# Fitting a minibinder to a TerB family protein

How do you cover a greasy surface bordered by acids, with an arginine in its midst and a proline-rich loop to one side? That was the problem posed by this site on a TerB family tellurite resistance protein. Nothing was tested at the bench: all structures and binding effects are a model's predictions.

The target: MGARRAALLTMAKMALVDGTVSDDERAMLTPLLTRGETVEALIEEASGLKLADLVSRLDRYADRFFVALRAATMAKVDAHLDAREEALYAELVEALEILPADRDLIEQSVSALDAIDPPPMHPRIAQLFQSSSFT

The starting binder, 74 residues long: SEETKEEFKEKLRELWHKLKEVAKRPGVSKKLVKGLPFRILMLLYQIESGSKSDEELDRLIKKVSKMVKKVASQ

A model of the two together, with the target as the first chain:
């Protein structure tokens, strides 16, 4: 399993936190799939994995950063009563060993999704793009 | 090509602004109105980083465009 697949499974794992995946969460995953992938197969595989299984497949820091960023978009976008997604995200960033400054950058990046115009690429994110195997 | 990448960026910015208009509607999915902009943003960054081919970018942009149109038509 490659880092791209691990990123998708992490997003599906975030979506599964309360035992089911909503239609909106399925719609978020769908455009990320490649040929031969289905949302149903992704969800089924994710349900059988622990975060430790997914983390063990991410040896590049840059890949861990982008997995954490994707997970944050699932957890922080609509956290109005779902403390379980927030708790799972907190567990994930500790397990991925995301540096404190990069955790702040992730929060800034999620908040910037509300901006009228797409934010310019932060120099740290540009650096991490150079190292990522799947991004 | 530089011309193709500029066309891709322009299309992605158009989709982003469309989603900001959709986000003002009552009852719209909060996950989709943040999740789709996130996907658009990552594609913009991938273009700027030169990390993906024009062919792969075209395919990914078409997928995102289809989903944005679907959400906008609801």
């Amino acid at each position: 399993m490659g880092a791209r697949r691990a990123a998708l499974l992490t997003m599906a794992k975030m979506a599964l936190v309360d035992g089911t995946v909503s239609d909106d969460e399925r719609a978020m995953l769908t455009p990320l799939l490649t040929r031969g992938e289905t949302v149903e197969a992704l969800i089924e595989e994710a349900s059988g994995l622990k975060l430790a299984d997914l983390v063990s497949r991410l040896d590049r820091y840059a890949d861990r950063f982008f997995v954490a960023l994707r997970a944050a978009t699932m957890a922080k976008v609509d956290a109005h009563l779902d403390a379980r997604e927030e708790a799972l995200y907190a567990e994930l960033v500790e397990a991925l060993e995301i540096l404190p400054a990069d955790r702040d950058l992730i929060e800034q990046s999620v908040s910037a999704l509300d901006a009228i115009d797409p934010p310019p690429m932060h120099p740290r994110i540009a650096q991490l793009f150079q190292s990522s195997s799947f991004t | 090509s530089e011309e193709t990448k500029e066309e891709f960026k322009e299309k992605l910015r158009e989709l982003w602004h469309k989603l900001k208009e959709v986000a003002k509607r009552p009852g719209v999915s909060k996950k989709l109105v943040k999740g789709l902009p996130f996907r658009i943003l990552m594609l913009l960054y991938q273009i700027e980083s030169g990390s993906k081919s024009d062919e792969e970018l075209d395919r990914l942009i078409k997928k995102v465009s289809k989903m944005v149109k679907k959400v906008a038509s609801q």

The binder's second helix supplied most of the interface, flanked by the first and third. Each variant was made from the running best and compared with it.

## Along the central helix

The first variant combined K34→D, Y45→H and S51→T. Binder K34 had formed a salt bridge with target D114, Y45 had hydrogen-bonded to the backbone of target P119 and P120 while lying against I125 and F129, and S51, in a loop, had grazed target T135. The result was a large predicted loss. The bridge and both hydrogen bonds disappeared, and either absence could have mattered.

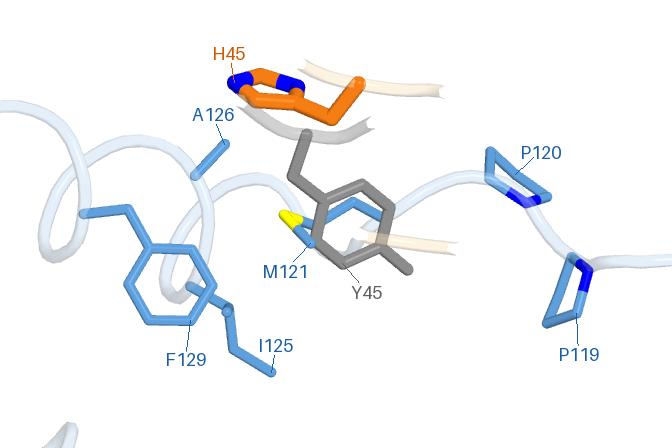
Y45→H near target P119, P120 and F129, with the old side chain gray, the new one orange and target residues blue. Throughout, dashed lines are the polar contacts of just the one model drawn; a bond that most other predictions lack is treated as absent in the text.

Next came L32→F, F38→V and M67→P. L32 had touched target D24 and A27, F38 had nestled among target L69, R70, T73 and L113, and M67, on the third helix, had met target A27. Predicted binding was greatly reduced. Valine no longer reached L69 or R70, and proline may have strained its helix, but the effects could not be separated.

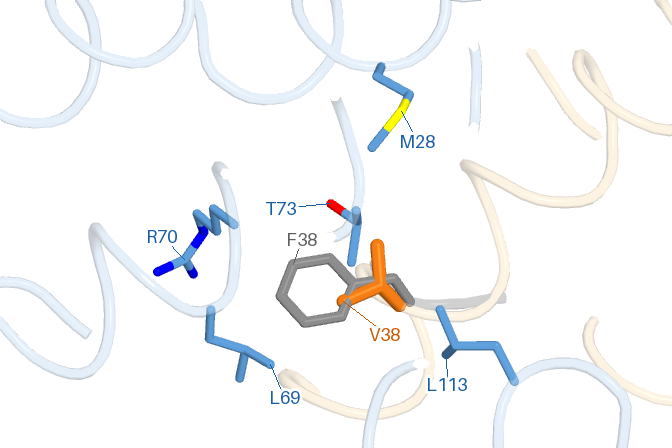
F38→V among target L69, R70, T73 and L113.

The variant with L41→R, Q46→M and K63→R altered residues that had touched, respectively, target P118 and P119, F129 and T135, and P31 and L33. It was a poorer predicted binder. R41 bonded to the backbone of target P120 while binder Y45 lost its bonds to that loop, suggesting competition between them.

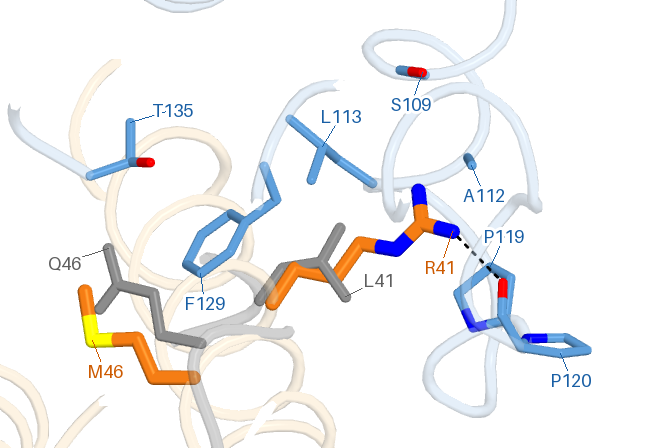
L41→R and Q46→M near target P119, P120, F129 and T135.

Now consider G35→F, Y45→W and K63→I. The glycine had only brushed target M28, Y45 had held the proline-rich loop, and K63 had bonded to the backbone of target L33. Predicted binding was improved, and this became the running best. F35 lay against target M11 and M28, plausibly filling space that glycine left empty. W45 kept the bond to target P119, and I63 rested on target P31. All three changes went forward, with their separate contributions unresolved.

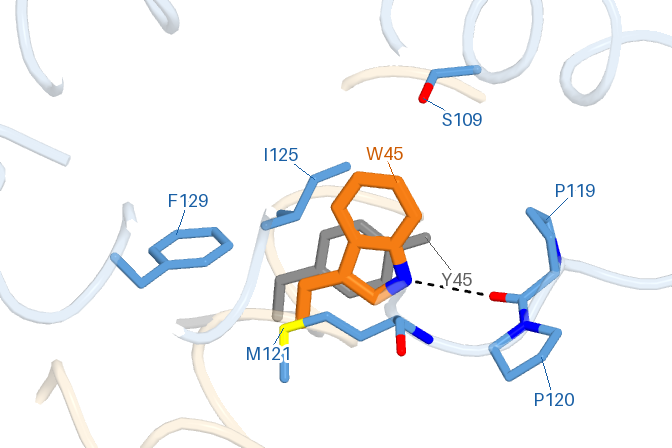
Y45→W beside target P119, M121, I125 and F129.

## Around the proline-rich loop

On the first helix, K20→I replaced a lysine that had hydrogen-bonded to the backbone of target L113 and A115. Predicted binding was essentially unchanged, so lysine stayed. Isoleucine leaned on target D114 instead, suggesting those bonds were replaceable.

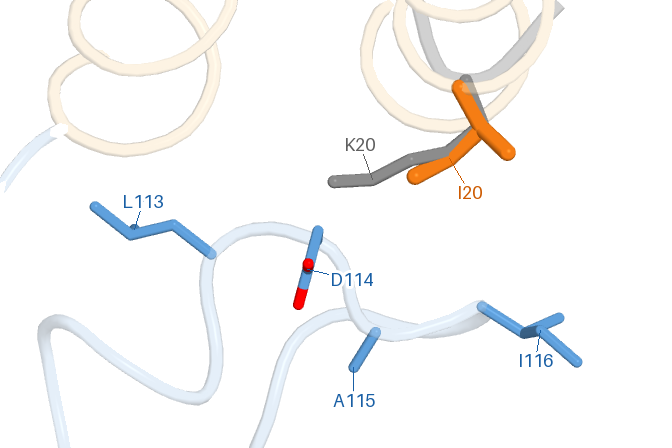
K20→I beside target L113, D114 and A115.

E48→Q removed a second-helix charge that had skimmed target M121. There was no clear predicted gain or loss. Glutamine settled more closely against M121, apparently to little effect, and was not kept.

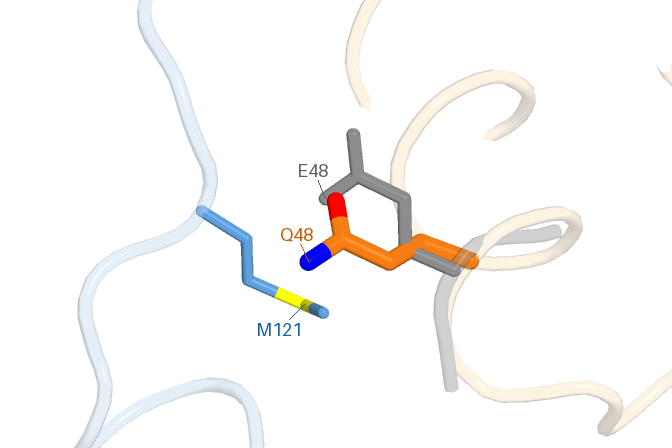
E48→Q next to target M121.

## The hydrophobic middle and its borders

What about F35→E, F38→L and M42→Y? F35 had covered target M11 and M28, F38 the patch around target L69, and M42 target F66 and F129. The variant was predicted to bind worse. E35 formed a salt bridge with target R70 and L38 kept the same neighbours, but Y42 shifted to target R70 and T135. The new ion pair probably did not repay the lost hydrophobic burial.

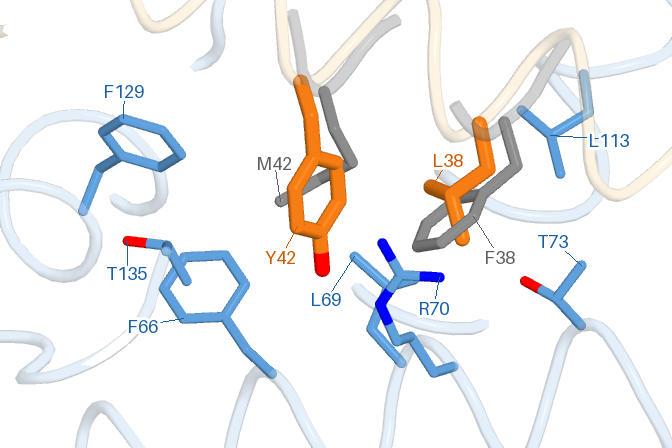
F38→L and M42→Y near target F66, L69, R70, F129 and T135.

R13→K exchanged one basic side chain for another on the first helix, where arginine had scarcely reached target P118. Predicted binding held about level, and arginine remained. Lysine was just as peripheral, which likely explains the indifference.

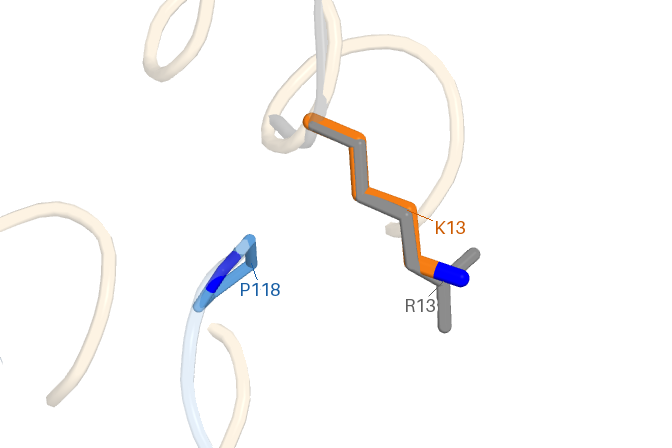
R13→K near target P118.

Then came K31→Q, F35→M and L41→Y. K31 had paired with target E25 and E85, F35 had touched target M11 and M28, and L41 had rested on target P119. This brought a predicted loss. M35 and Y41 both found hydrophobic partners, but neutral Q31 gave up the salt bridges, and binder W45 lost its bond to P119. Lost charge pairing was one plausible cause, and the missing ring at 35 another.

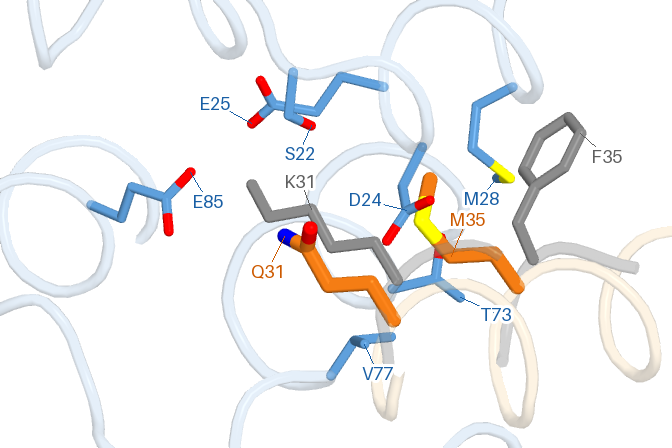
K31→Q and F35→M near target D24, E25, M28, V77 and E85.

Another variant carried K20→P, L32→R and M42→R. K20 had bonded to the target backbone, L32 had touched target D24, and M42 had sat against target F66 and F129. It was a far poorer predicted binder. P20 made no lasting contact, R32 hardly reached the target's acids, and R42 ended up near target R70. Trading hydrophobic contact for repulsion was probably costly, though proline may also have disturbed the first helix.

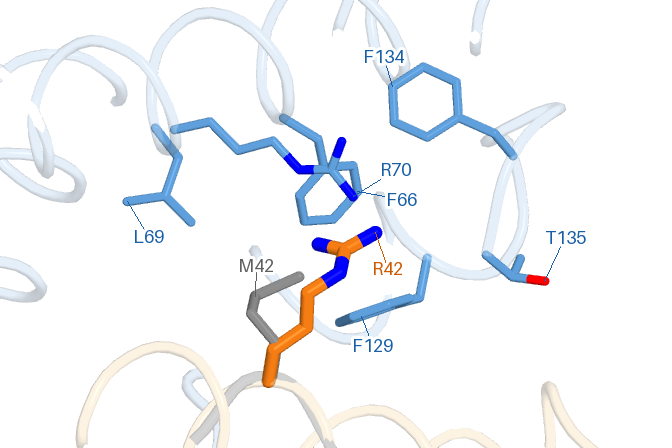
M42→R among target F66, R70 and F129.

## The loop and neighbouring target L113

W45→Y restored the original residue where tryptophan had bonded to target P119 and touched M121, I125 and F129. Predicted binding was about unchanged, and tryptophan stayed. Tyrosine covered the same residues and added a bond to target P120. Either ring seemed to serve, so the earlier predicted gain probably came from F35, I63 or both.

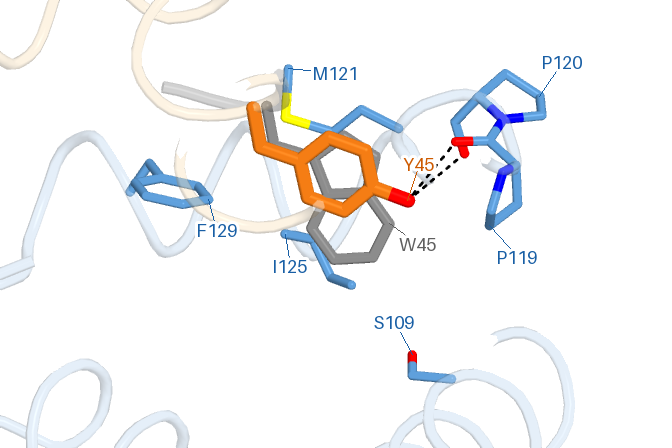
W45→Y beside target P119, P120, M121 and F129.

The same W45→Y change was then joined by R13→K and P37→K. W45 had held the loop, while R13 and P37 had only grazed target P118 and L113, respectively. The variant was a comparable predicted binder and was set aside. K37 bonded to the backbone of L113 as binder K20 lost its bonds there, perhaps an even exchange.

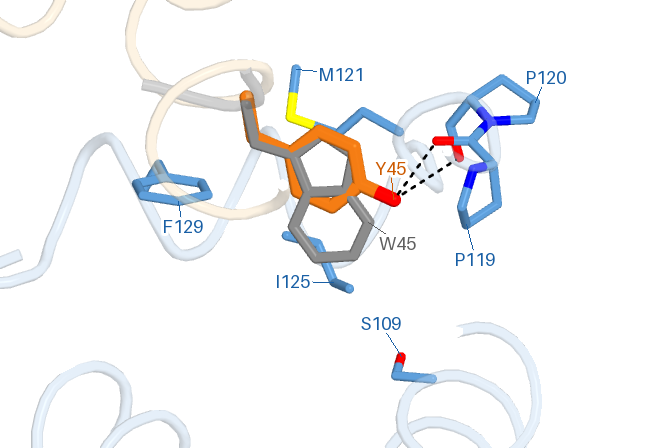
W45→Y in the combined variant, near target P119, P120 and I125.

P37→Y alone placed an aromatic ring at that glancing contact with target L113. Predicted binding hardly moved, so proline was retained. Tyrosine lay against target L113 and D114, but binder K30 lost its salt bridge with target D78, possibly offsetting the added contact.

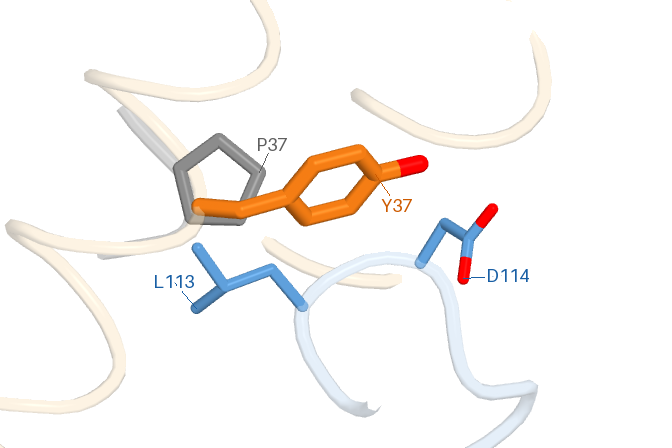
P37→Y beside target L113 and D114.

## The target's M28 helix and the flanks

R39→H altered a second-helix arginine that had touched target L32. The variant was predicted to bind better and became the running best. Histidine hydrogen-bonded to the backbone of target A27 and M28, and fitted against M28 and P31. Here a single change earned the credit. The compact polar ring probably suited this spot, and shedding charge may have helped, since R39 had been near target R70 in the starting design.

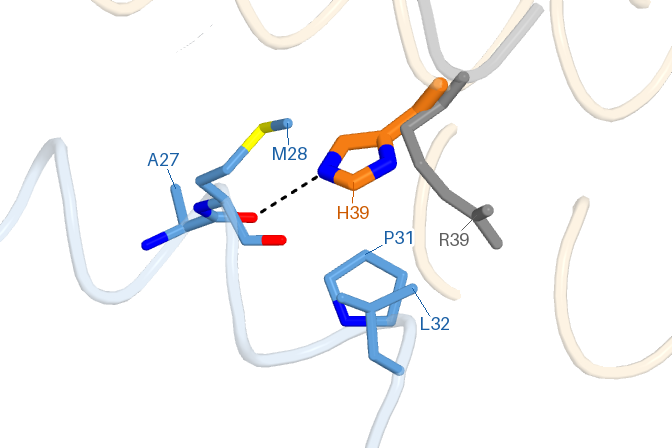
R39→H among target A27, M28, P31 and L32.

With histidine in place came K20→N, L32→R and P37→K. K20 had bonded to target L113 and A115, L32 had met target D24, and P37 had brushed L113. Predicted binding stayed much the same, and none was adopted. N20 bonded to the backbone of target I116, K37 took over K20's former partners, and R32 formed a salt bridge with D24. Exposed ion pairs often add little, which may have applied here.

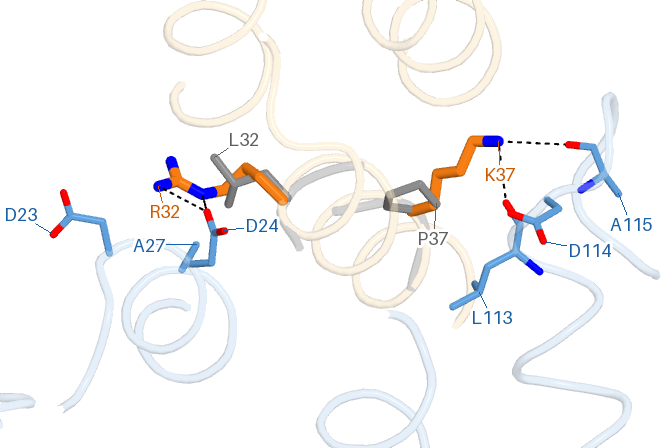
L32→R and P37→K near target D23, D24, L113 and A115.

K20→N and L32→R, at those same contacts, were also combined with Q46→A, where glutamine had rested against target F129. Predicted binding was reduced. N20 and R32 made the same polar bonds as before, but alanine almost lost touch with F129. That pointed toward position 46, although this variant also lacked K37 to replace K20's bonds.

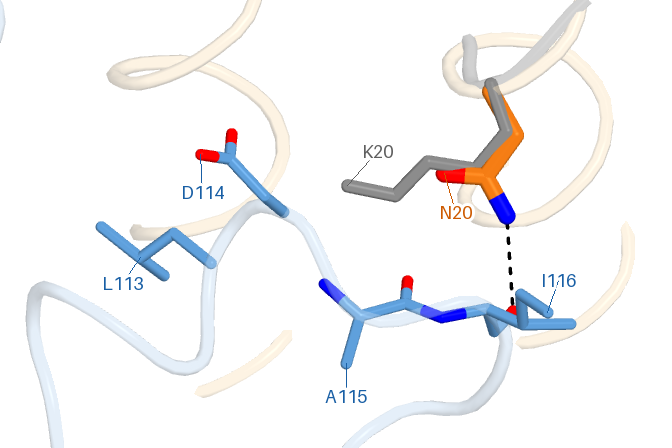
K20→N beside target L113, A115 and I116.

## The whole interface

The best design overall carried G35→F, R39→H, Y45→W and K63→I. It was predicted to bind far better than the start, with a confidently modelled interface.

Its sequence: SEETKEEFKEKLRELWHKLKEVAKRPGVSKKLVKFLPFHILMLLWQIESGSKSDEELDRLIKIVSKMVKKVASQ

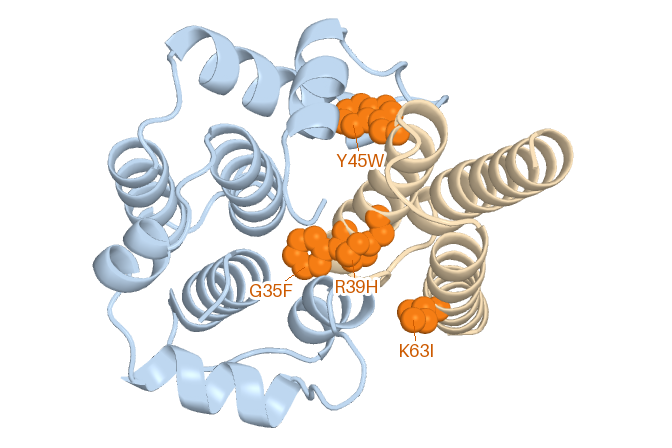
The final complex, with the target pale blue, the binder pale orange and side chains that differ from the start as orange spheres.

So what did this target want? The predictions favored a hydrophobic stripe on the binder's second helix: phenylalanines at 35 and 38, methionine at 42, and tryptophan or tyrosine at 45, able to cover the proline-rich loop and bond to its backbone. Histidine at 39, reaching the backbone of target A27 and M28, had the cleanest support. Binder W16 and H17 also gripped the loop but were never varied.

Around that stripe, the predictions favored keeping binder K31 and K34 opposite the target's acids and Q46 against target F129, while binder positions 13, 20, 37 and 48 tolerated change. They argued against shrinking 38, charging 35, 41 or 42, and introducing helix prolines at 20 or 67. Those warnings, like the case for K31, K34 and Q46, rested on variants with several changes at once.